# An antibody Fv against a DNA polymerase beta subunit

The target is the DNA polymerase beta subunit of Thioalkalivibrio nitratireducens.

Target sequence (residues cited without a prefix): MRNASTIDPHTRSALAAFEPLVRKRYGAHFAGMVLFGSRARGDHRPDSDADVAIFIDATDDPIREQMDIAEDAYQVFLDTGVLIQPWVFTGRPDAPCASPAEGLLNAVEEEGLLF

Starting Fv (heavy chain HC and light chain LC, each numbered sequentially): VH: QVQLVQSGAEVKKPGSSVKVSCKASGYTLTFHPMHWVRQAPGQGLEWIGYIFAFYGGEEYNQKFKDKATITADESTNTAYMELSSLRSEDTAVYYCARGGRSFHYWGQGTLVTVSS VL: DIQMTQSPSTLSASVGDRVTITCSASSSVRYLHWYQQKPGKAPKLLIYTTSNLASGVPARFSGSGSGTEFTLTISSLQPDDFATYYCHQTDGTPWTFGQGTKVEVK

Predicted starting complex, target first:
């Protein structure tokens, strides 16, 4: 993972608004959050989504987790103008569990910024 | 801009089938749940089910499990709902909607009329 | 199935009135939303998860409640607010809507 200090101020503001919502939702099951995609690379447009990987230790229903976290992302959009695209994974950022989204996990590893 | 544009109105005979389309723009359809909701004339709203193609997930309201088939085509960014063995009580406006727990974006609706 | 019962079914009101619509669930729900629908149009999300205003929704709309009892309030009714309102639970499948409340001109 690369240094979070390279994230632009607008994206940082959105992530700062998002993180407390995620921590409240998952509590002790929360294992980490990683920004990836264009806003992590720094080649985004002002209207680009912010891709955020969210790691939790386990779930019985990853689709319901995705539906839940999408509501939190929408609240951040209302507050900051940045639309977060959340992606829920199990495991930890340094030890993700197997996922059908292997391509996204590769992007998280290559371009991810832990924050 | 997220936009959902549905196919046009259909008039069908009992016993036939219909396939309603919902073309998404402004996002990748398979990365979000797509729900279908119906509204019979003068009636309220009923949830039919959803597809979340990225996770290979789908779920139906048991009432519609043998009536509706929801699919998605990533290459055209289009969701579909097929209704089989149409009856007059299937006459309704059918909406596609995108969202997690709540439905933030809706298509304009497709009227399906089933009459002899 | 979780039954959602709205009250009243029809409400006559004037511009400037405070309007209150209630939604009662047959069992406790964590996720309750409100939609507005005008004739010939798709529903529009007003309130998500009890009390959060959706994008572009005026501050005169508010939501409250918990468990089995929820309320949508319009603090000062405007001409644009004459419509049908639906509550919607997305906690237990099948996800169910209330039967609707029509707010019409007195």
């Amino acid at each position: 993972m690369r240094n979070a200090s390279t994230i632009d101020p607008h994206t940082r503001s959105a992530l700062a608004a998002f993180e407390p919502l995620v921590r409240k939702r998952y509590g002790a099951h929360f294992a980490g959050m990683v920004l990836f995609g264009s806003r992590a690379r720094g080649d985004h447009r002002p209207d680009s989504d912010a891709d955020v990987a969210i790691f939790i230790d386990a779930t019985d229903d990853p689709i319901r987790e995705q539906m839940d976290i999408a509501e939190d992302a929408y609240q951040v959009f209302l507050d900051t103008g940045v639309l977060i695209q959340p992606w829920v994974f199990t495991g930890r950022p340094d030890a993700p569990c197997a996922s059908p989204a292997e391509g996204l996990l590769n992007a998280v590893e290559e371009e991810g910024l832990l924050f | 801009q997220v936009q959902l544009v549905q196919s046009g109105a259909e008039v069908k005979k009992p016993g036939s089938s219909v396939k309603v389309s919902c073309k998404a723009s402004g996002y990748t359809l398979t990365f979000h749940p797509m729900h279908w909701v119906r509204q019979a004339p003068g009636q309220g709203l009923e949830w039919i089910g959803y597809i979340f193609a990225f996770y290979g997930g789908e779920e139906y309201n048991q009432k519609f499990k043998d009536k509706a088939t929801i699919t998605a085509d990533e290459s055209t960014n289009t969701a579909y709902m097929e209704l089989s063995s149409l009856r007059s009580e299937d006459t309704a406006v059918y909406y596609c909607a995108r969202g997690g727990r709540s439905f933030h974006y809706w298509g304009q609706g497709t009227l399906v009329t089933v009459s002899s | 199935d979780i039954q959602m019962t709205q009250s009243p079914s029809t409400l006559s009101a004037s511009v400037g009135d405070r309007v209150t619509i209630t939604c009662s669930a047959s069992s406790s729900v964590r996720y309750l939303h409100w939609y507005q629908q005008k004739p010939g149009k798709a529903p529009k999300l007003l309130i998500y998860t009890t009390s959060n205003l959706a994008s572009g929704v005026p501050a005169r709309f508010s939501g409250s409640g918990s468990g089995t009892e929820f309320t949508l309030t319009i603090s000062s009714l405007q001409p644009d607010d004459f419509a049908t309102y639906y509550c919607h639970q997305t906690d237990g499948t099948p996800w169910t809507f209330g039967q609707g409340t029509k707010v019409e001109v007195k």

All structures and binding effects reported here are computed predictions, not measurements.

## Heavy-chain loops and CDR-L2

The first candidate combines HC F54W and HC G100Y, and its predicted binding is far weaker than that of the starting design. HC W54 keeps the phenylalanine's contacts with W87, A101 and L104 and adds F89. HC Y100 presses against Q66, M67 and A70, where glycine only grazed the helix. However, hydrogen bonds from HC H32 to Q85 and HC Y50 to R64 disappear, suggesting that the added bulk displaces neighbors.

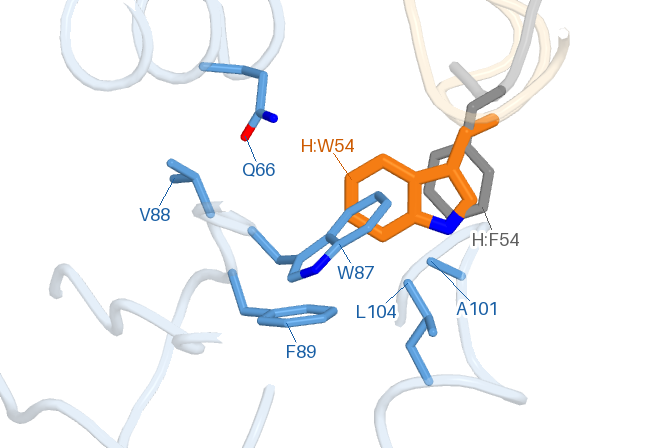
HC F54W near W87, F89, A101 and L104, with the old side chain gray, the new one orange and target residues blue. Here and below, any dashes link polar atoms that lie close in one sampled model; the discussion ignores those that don't recur across predictions.

The modeled complex suggests that HC G100H with LC A54L loosens binding. HC H100 rests on M67 and A70, while LC L54 gives up the alanine's faint contact with Y74. The LC S55 backbone loses its hydrogen bond to Y74, and HC Y50 its bond to R64. Either enlarged side chain could be responsible.

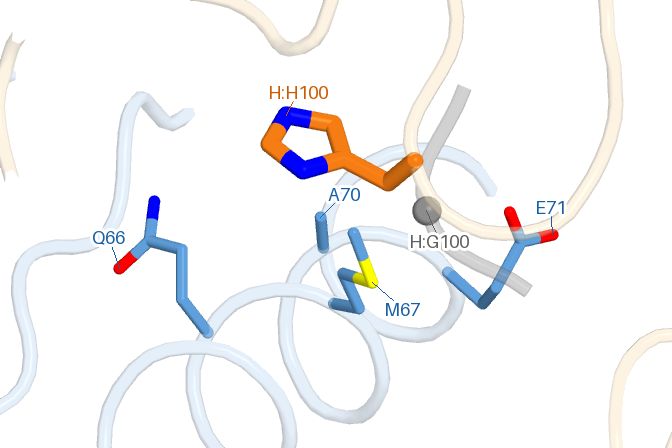
HC G100H beside Q66, M67, A70 and E71.

Against the running best, still the starting design, HC Y50W with LC S55V likely loses on binding. Tryptophan covers I63 and M67 as tyrosine did, but lacks the hydroxyl and makes no bond to R64. LC V55 keeps the backbone bond to Y74 and adds nonpolar contact with Y74, F77 and L78. That gain apparently fails to offset the losses, which include contact between HC R101 and M67.

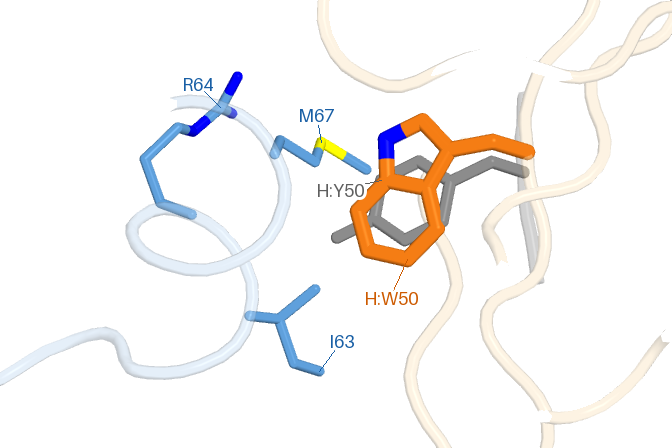
HC Y50W beside I63, R64 and M67.

## CDR-H1, CDR-H3 and the light-chain loops

If the binder takes on HC F31H and LC N52K, its engagement will likely be enhanced. HC H31 still lies against W87, and its backbone now bonds to Q85, although HC Y55 loses its bond to Q66. LC K52, like the asparagine, only brushes Q75 in this model. A more polar ring may suit the edge of this target strand, but neither swap is tested alone. Both are carried forward in the new running best.

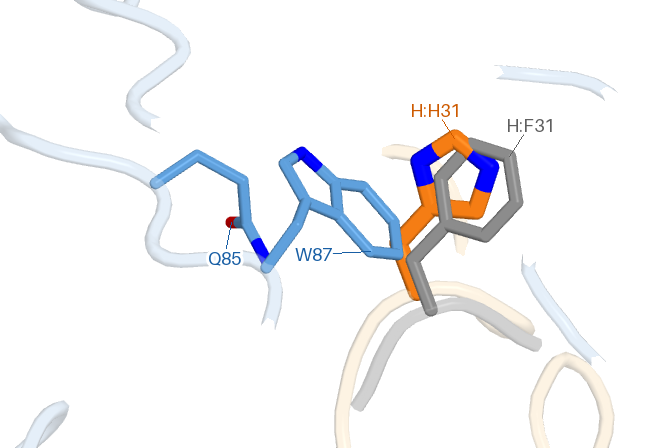
HC F31H next to Q85 and W87.

Carrying HC R101L and LC D91S, the binder is expected to attach about as firmly as the running best. Leucine retains contact with M67 and E71 but gives up the arginine's salt bridge to D68 and backbone bond to E71. It also removes a positive charge near R64, which LC S91 now grazes. R64 loses its salt bridge with HC E59 but gains a bond from the LC T90 backbone. These changes may cancel, and neither swap is kept.

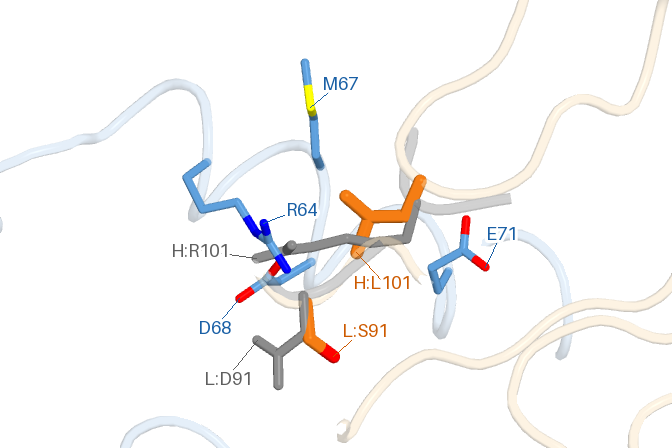
HC R101L and LC D91S with R64, M67, D68 and E71.

Variant LC A54G behaves as an improved binder in the prediction. The alanine has no steady target contact in the running best, whereas glycine lightly touches Y74 and L78. Farther away, HC H32 settles against Q85, HC Y55 trades a bond to the V88 backbone for one to Q66, and HC R101 forms a backbone-to-backbone bond with M67. LC Y48 loses a bond to Q75. Removing the methyl group may let CDR-L2 relax and the Fv seat better. The swap joins the running best.

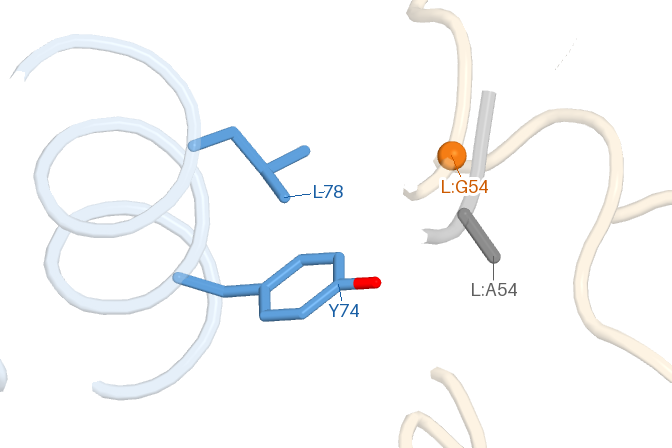
LC A54G near Y74 and L78.

## CDR-H2 and the charged helix face

The next candidate pairs HC Y55F with LC G92S, and its predicted binding is on par with the running best. Phenylalanine stays on I63 and Q66, exchanges P100 for W87 and lacks the hydrogen bond to Q66. LC 92 makes no steady target contact as either residue. The hydroxyl appears dispensable, and the running best stands.

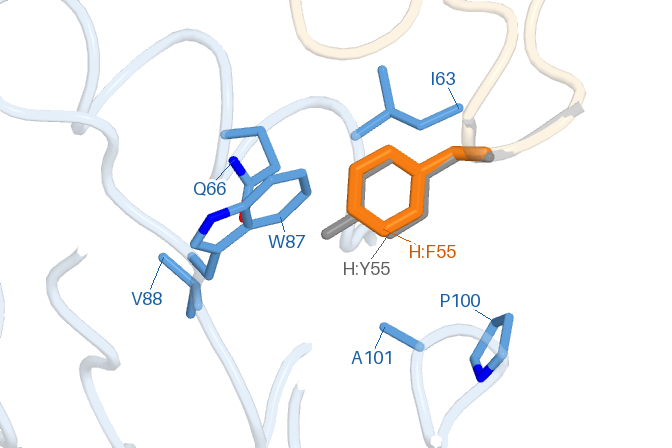
HC Y55F among I63, Q66, W87, V88, P100 and A101.

Modeling suggests that HC E59R with HC R101K greatly loosens binding. The charge reversal at HC 59 replaces a salt bridge to R64 with one to D61, and puts a positive group where R64 had an acidic partner. HC K101 keeps the D68 salt bridge but loses the backbone bond with M67. The bond from HC H104 to E71 and the contact of LC L45 with Y74 also go, so the damage appears to spread along the helix.

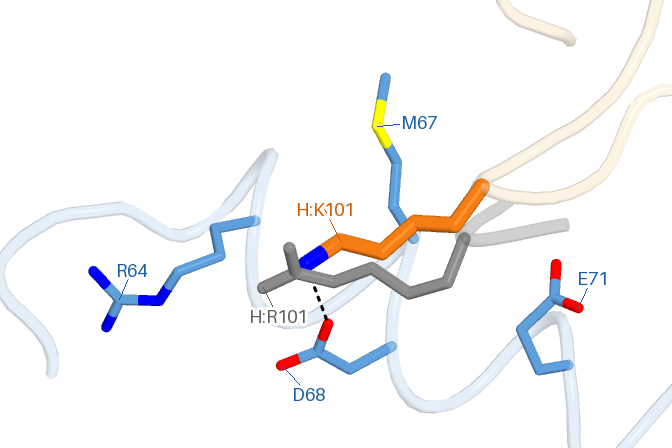
HC R101K with R64, M67, D68 and E71.

Against the running best, HC F52L likely loses on binding. Leucine touches the same residues as phenylalanine, I63 and Q66, so the contacts alone do not explain the loss. A broad, flat ring may cover this stretch of helix better than a branched chain.

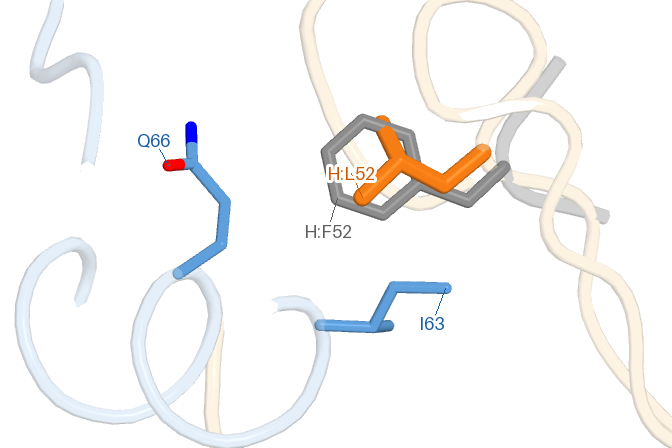
HC F52L against I63 and Q66.

## The central helix and its flanks

With HC H31G and LC Y48W, engagement will likely be impaired. Glycine makes backbone bonds to Q66 and Q85 but has no ring to lay on W87. LC W48, in the framework, spreads from Y74 onto E71, Q75 and L78, while HC R101 loses its backbone bond with M67. The wider footprint evidently brings no net benefit, perhaps because the W87 contact is lost.

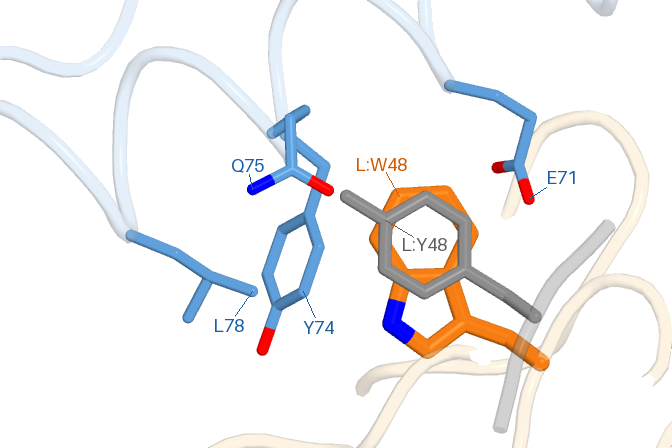
LC Y48W beside E71, Y74, Q75 and L78.

Carrying HC P33L and HC R101Y, the binder is predicted to attach far less firmly. HC L33 touches M67 as proline did. HC Y101 replaces the D68 salt bridge with a hydrogen bond and loses the backbone bond with M67. HC H104 again lets go of E71, and LC L45 of Y74. Charge loss alone is an unlikely cause, given the tie with HC L101, so crowding around M67 or a changed CDR-H1 shape may contribute.

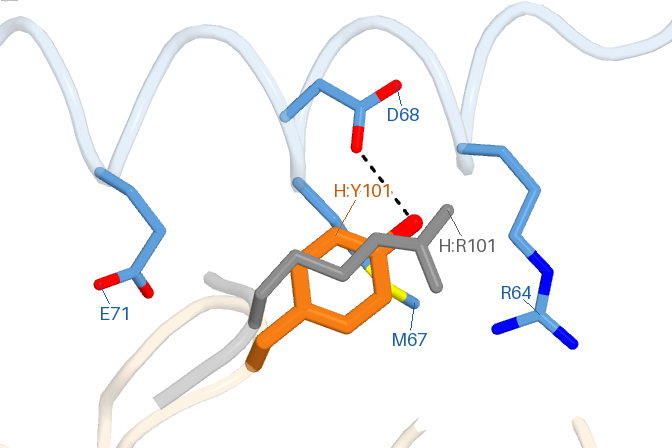
HC R101Y with R64, M67, D68 and E71.

Variant HC Y55F, now alone, behaves in the model as roughly equivalent to the running best and is not kept. The ring again holds I63 and Q66 and shifts from P100 to W87. This isolates the effect: the hydroxyl's bond to Q66 seems to add little that nonpolar contact cannot replace.

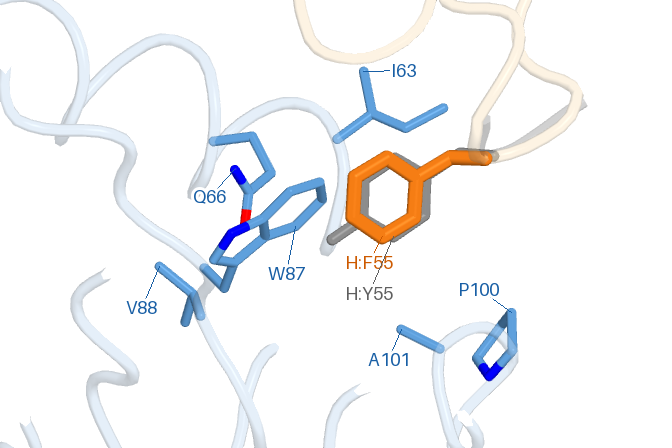
HC Y55F near I63, Q66, W87, V88, P100 and A101.

For HC P33I with HC R101P, predicted binding is weaker than that of the running best. Isoleucine keeps the M67 contact. HC P101 still touches M67, D68 and E71, but has neither charge nor a backbone NH, and the arginine's polar bonds vanish. The links from HC E59 to R64 and LC Y31 to D68 also break. The candidate with HC L101 tolerates similar losses, which points to proline's rigidity or the HC 33 swap.

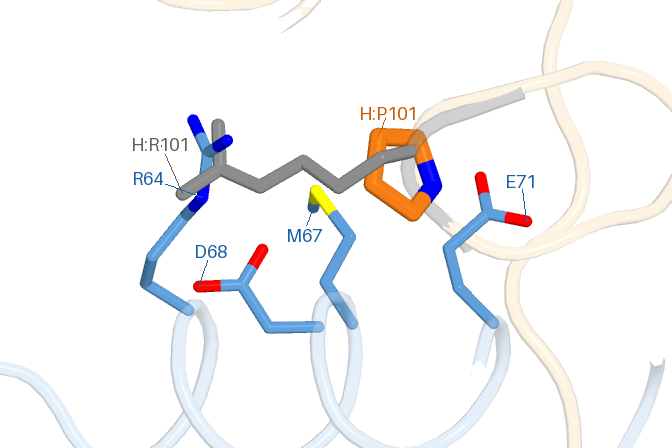
HC R101P with R64, M67, D68 and E71.

## Aromatic positions on both chains

The modeled complex indicates that HC F52M with HC F54V greatly loosens binding. Methionine still meets I63 and Q66, and valine still meets W87 and A101, but both likely offer less contact surface than the rings they replace. HC Y55 also pulls away from Q66. The result agrees with HC F52L, though the share due to HC F54V is unknown.

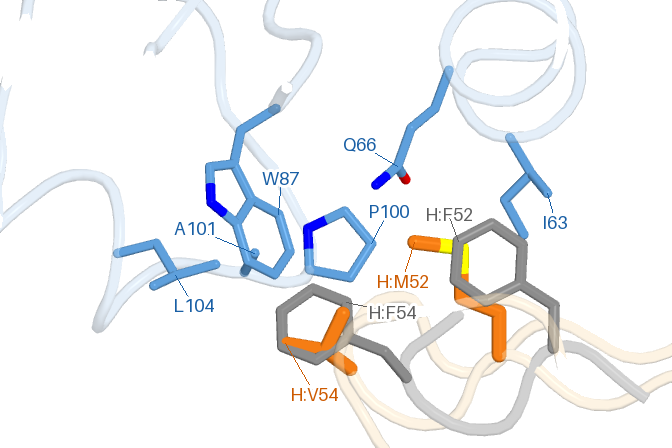
HC F54V and HC F52M near I63, Q66, W87, P100, A101 and L104.

Against the running best, LC Y48F with LC L53M likely ties on binding. LC F48 extends from Y74 to Q75 and L78, while LC 53 only skims L78 as either residue. HC Y105 gains contact with Y74, but the bonds from LC K52 to Q75 and the LC S55 backbone to Y74 are lost. Nonpolar gains may balance polar losses, and neither swap is kept.

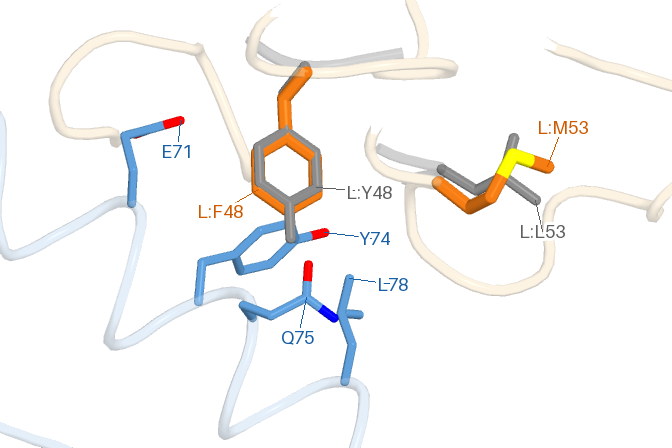
LC Y48F and LC L53M with E71, Y74, Q75 and L78.

If the binder takes on HC Y55R and HC G100L, its engagement will likely be severely impaired. The Fv adopts a different pose. HC R55 leaves I63, Q66 and P100 to form a salt bridge with E19, near R23 and F115. HC L100 lands on P93, D94 and L114 instead of beside M67. Plausibly, the original site cannot accommodate the new charge, the added bulk or both.

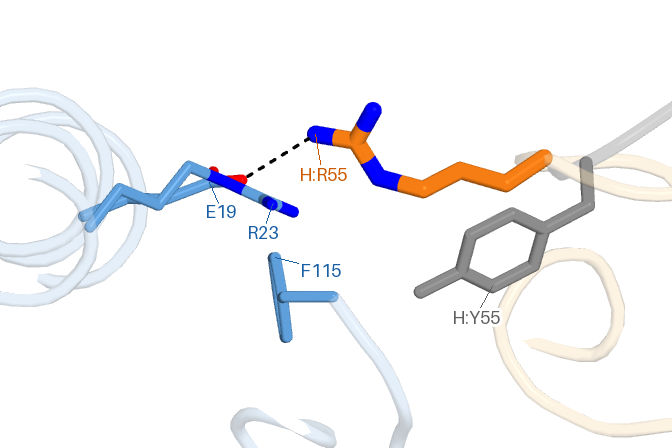
HC Y55R with E19, R23 and F115, the old binder overlaid on the new pose.

## The resulting interface

The best design overall carries HC F31H, LC N52K and LC A54G. Its predicted binding is far stronger than that of the start, and its interface is confidently modeled.

Final sequence: VH: QVQLVQSGAEVKKPGSSVKVSCKASGYTLTHHPMHWVRQAPGQGLEWIGYIFAFYGGEEYNQKFKDKATITADESTNTAYMELSSLRSEDTAVYYCARGGRSFHYWGQGTLVTVSS VL: DIQMTQSPSTLSASVGDRVTITCSASSSVRYLHWYQQKPGKAPKLLIYTTSKLGSGVPARFSGSGSGTEFTLTISSLQPDDFATYYCHQTDGTPWTFGQGTKVEVK

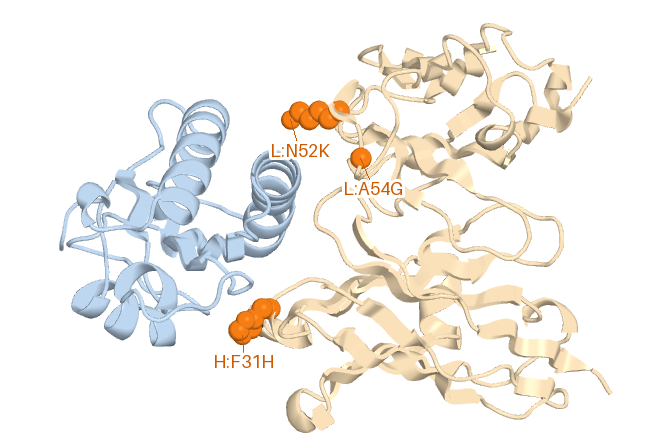
The whole final complex, with the target pale blue, the binder pale orange and side chains that differ from the start as orange spheres.

The predictions favor a binder that follows the target helix from I63 to Q75 and reaches the strand at Q85 and W87. I63, Q66 and W87 suit aromatic rings: phenylalanine at HC 52 and HC 54, and tyrosine or phenylalanine at HC 55. Histidines at HC 31 and HC 32 meet W87 and Q85, respectively. HC P33, HC Y50 and LC W95 supply nonpolar cover for M67.

The helix's charged residues take complementary partners: HC E59 for R64, HC R101 and LC Y31 for D68, and HC S102 and HC H104 for E71. Not every link is essential, since the candidate with HC L101 and LC S91 ties. Y74 lies against LC L45 and a ring at LC 48, LC K52 bonds to Q75 in the final model, and glycine is favored at LC 54.

The clearest change to avoid is replacing the HC 52 ring with an aliphatic chain. The predictions also disfavor bulk at HC 100, replacement of HC P33, a positive charge at HC 59, and tryptophan at HC 50, HC 54 or LC 48, although each of these is seen only alongside a second swap.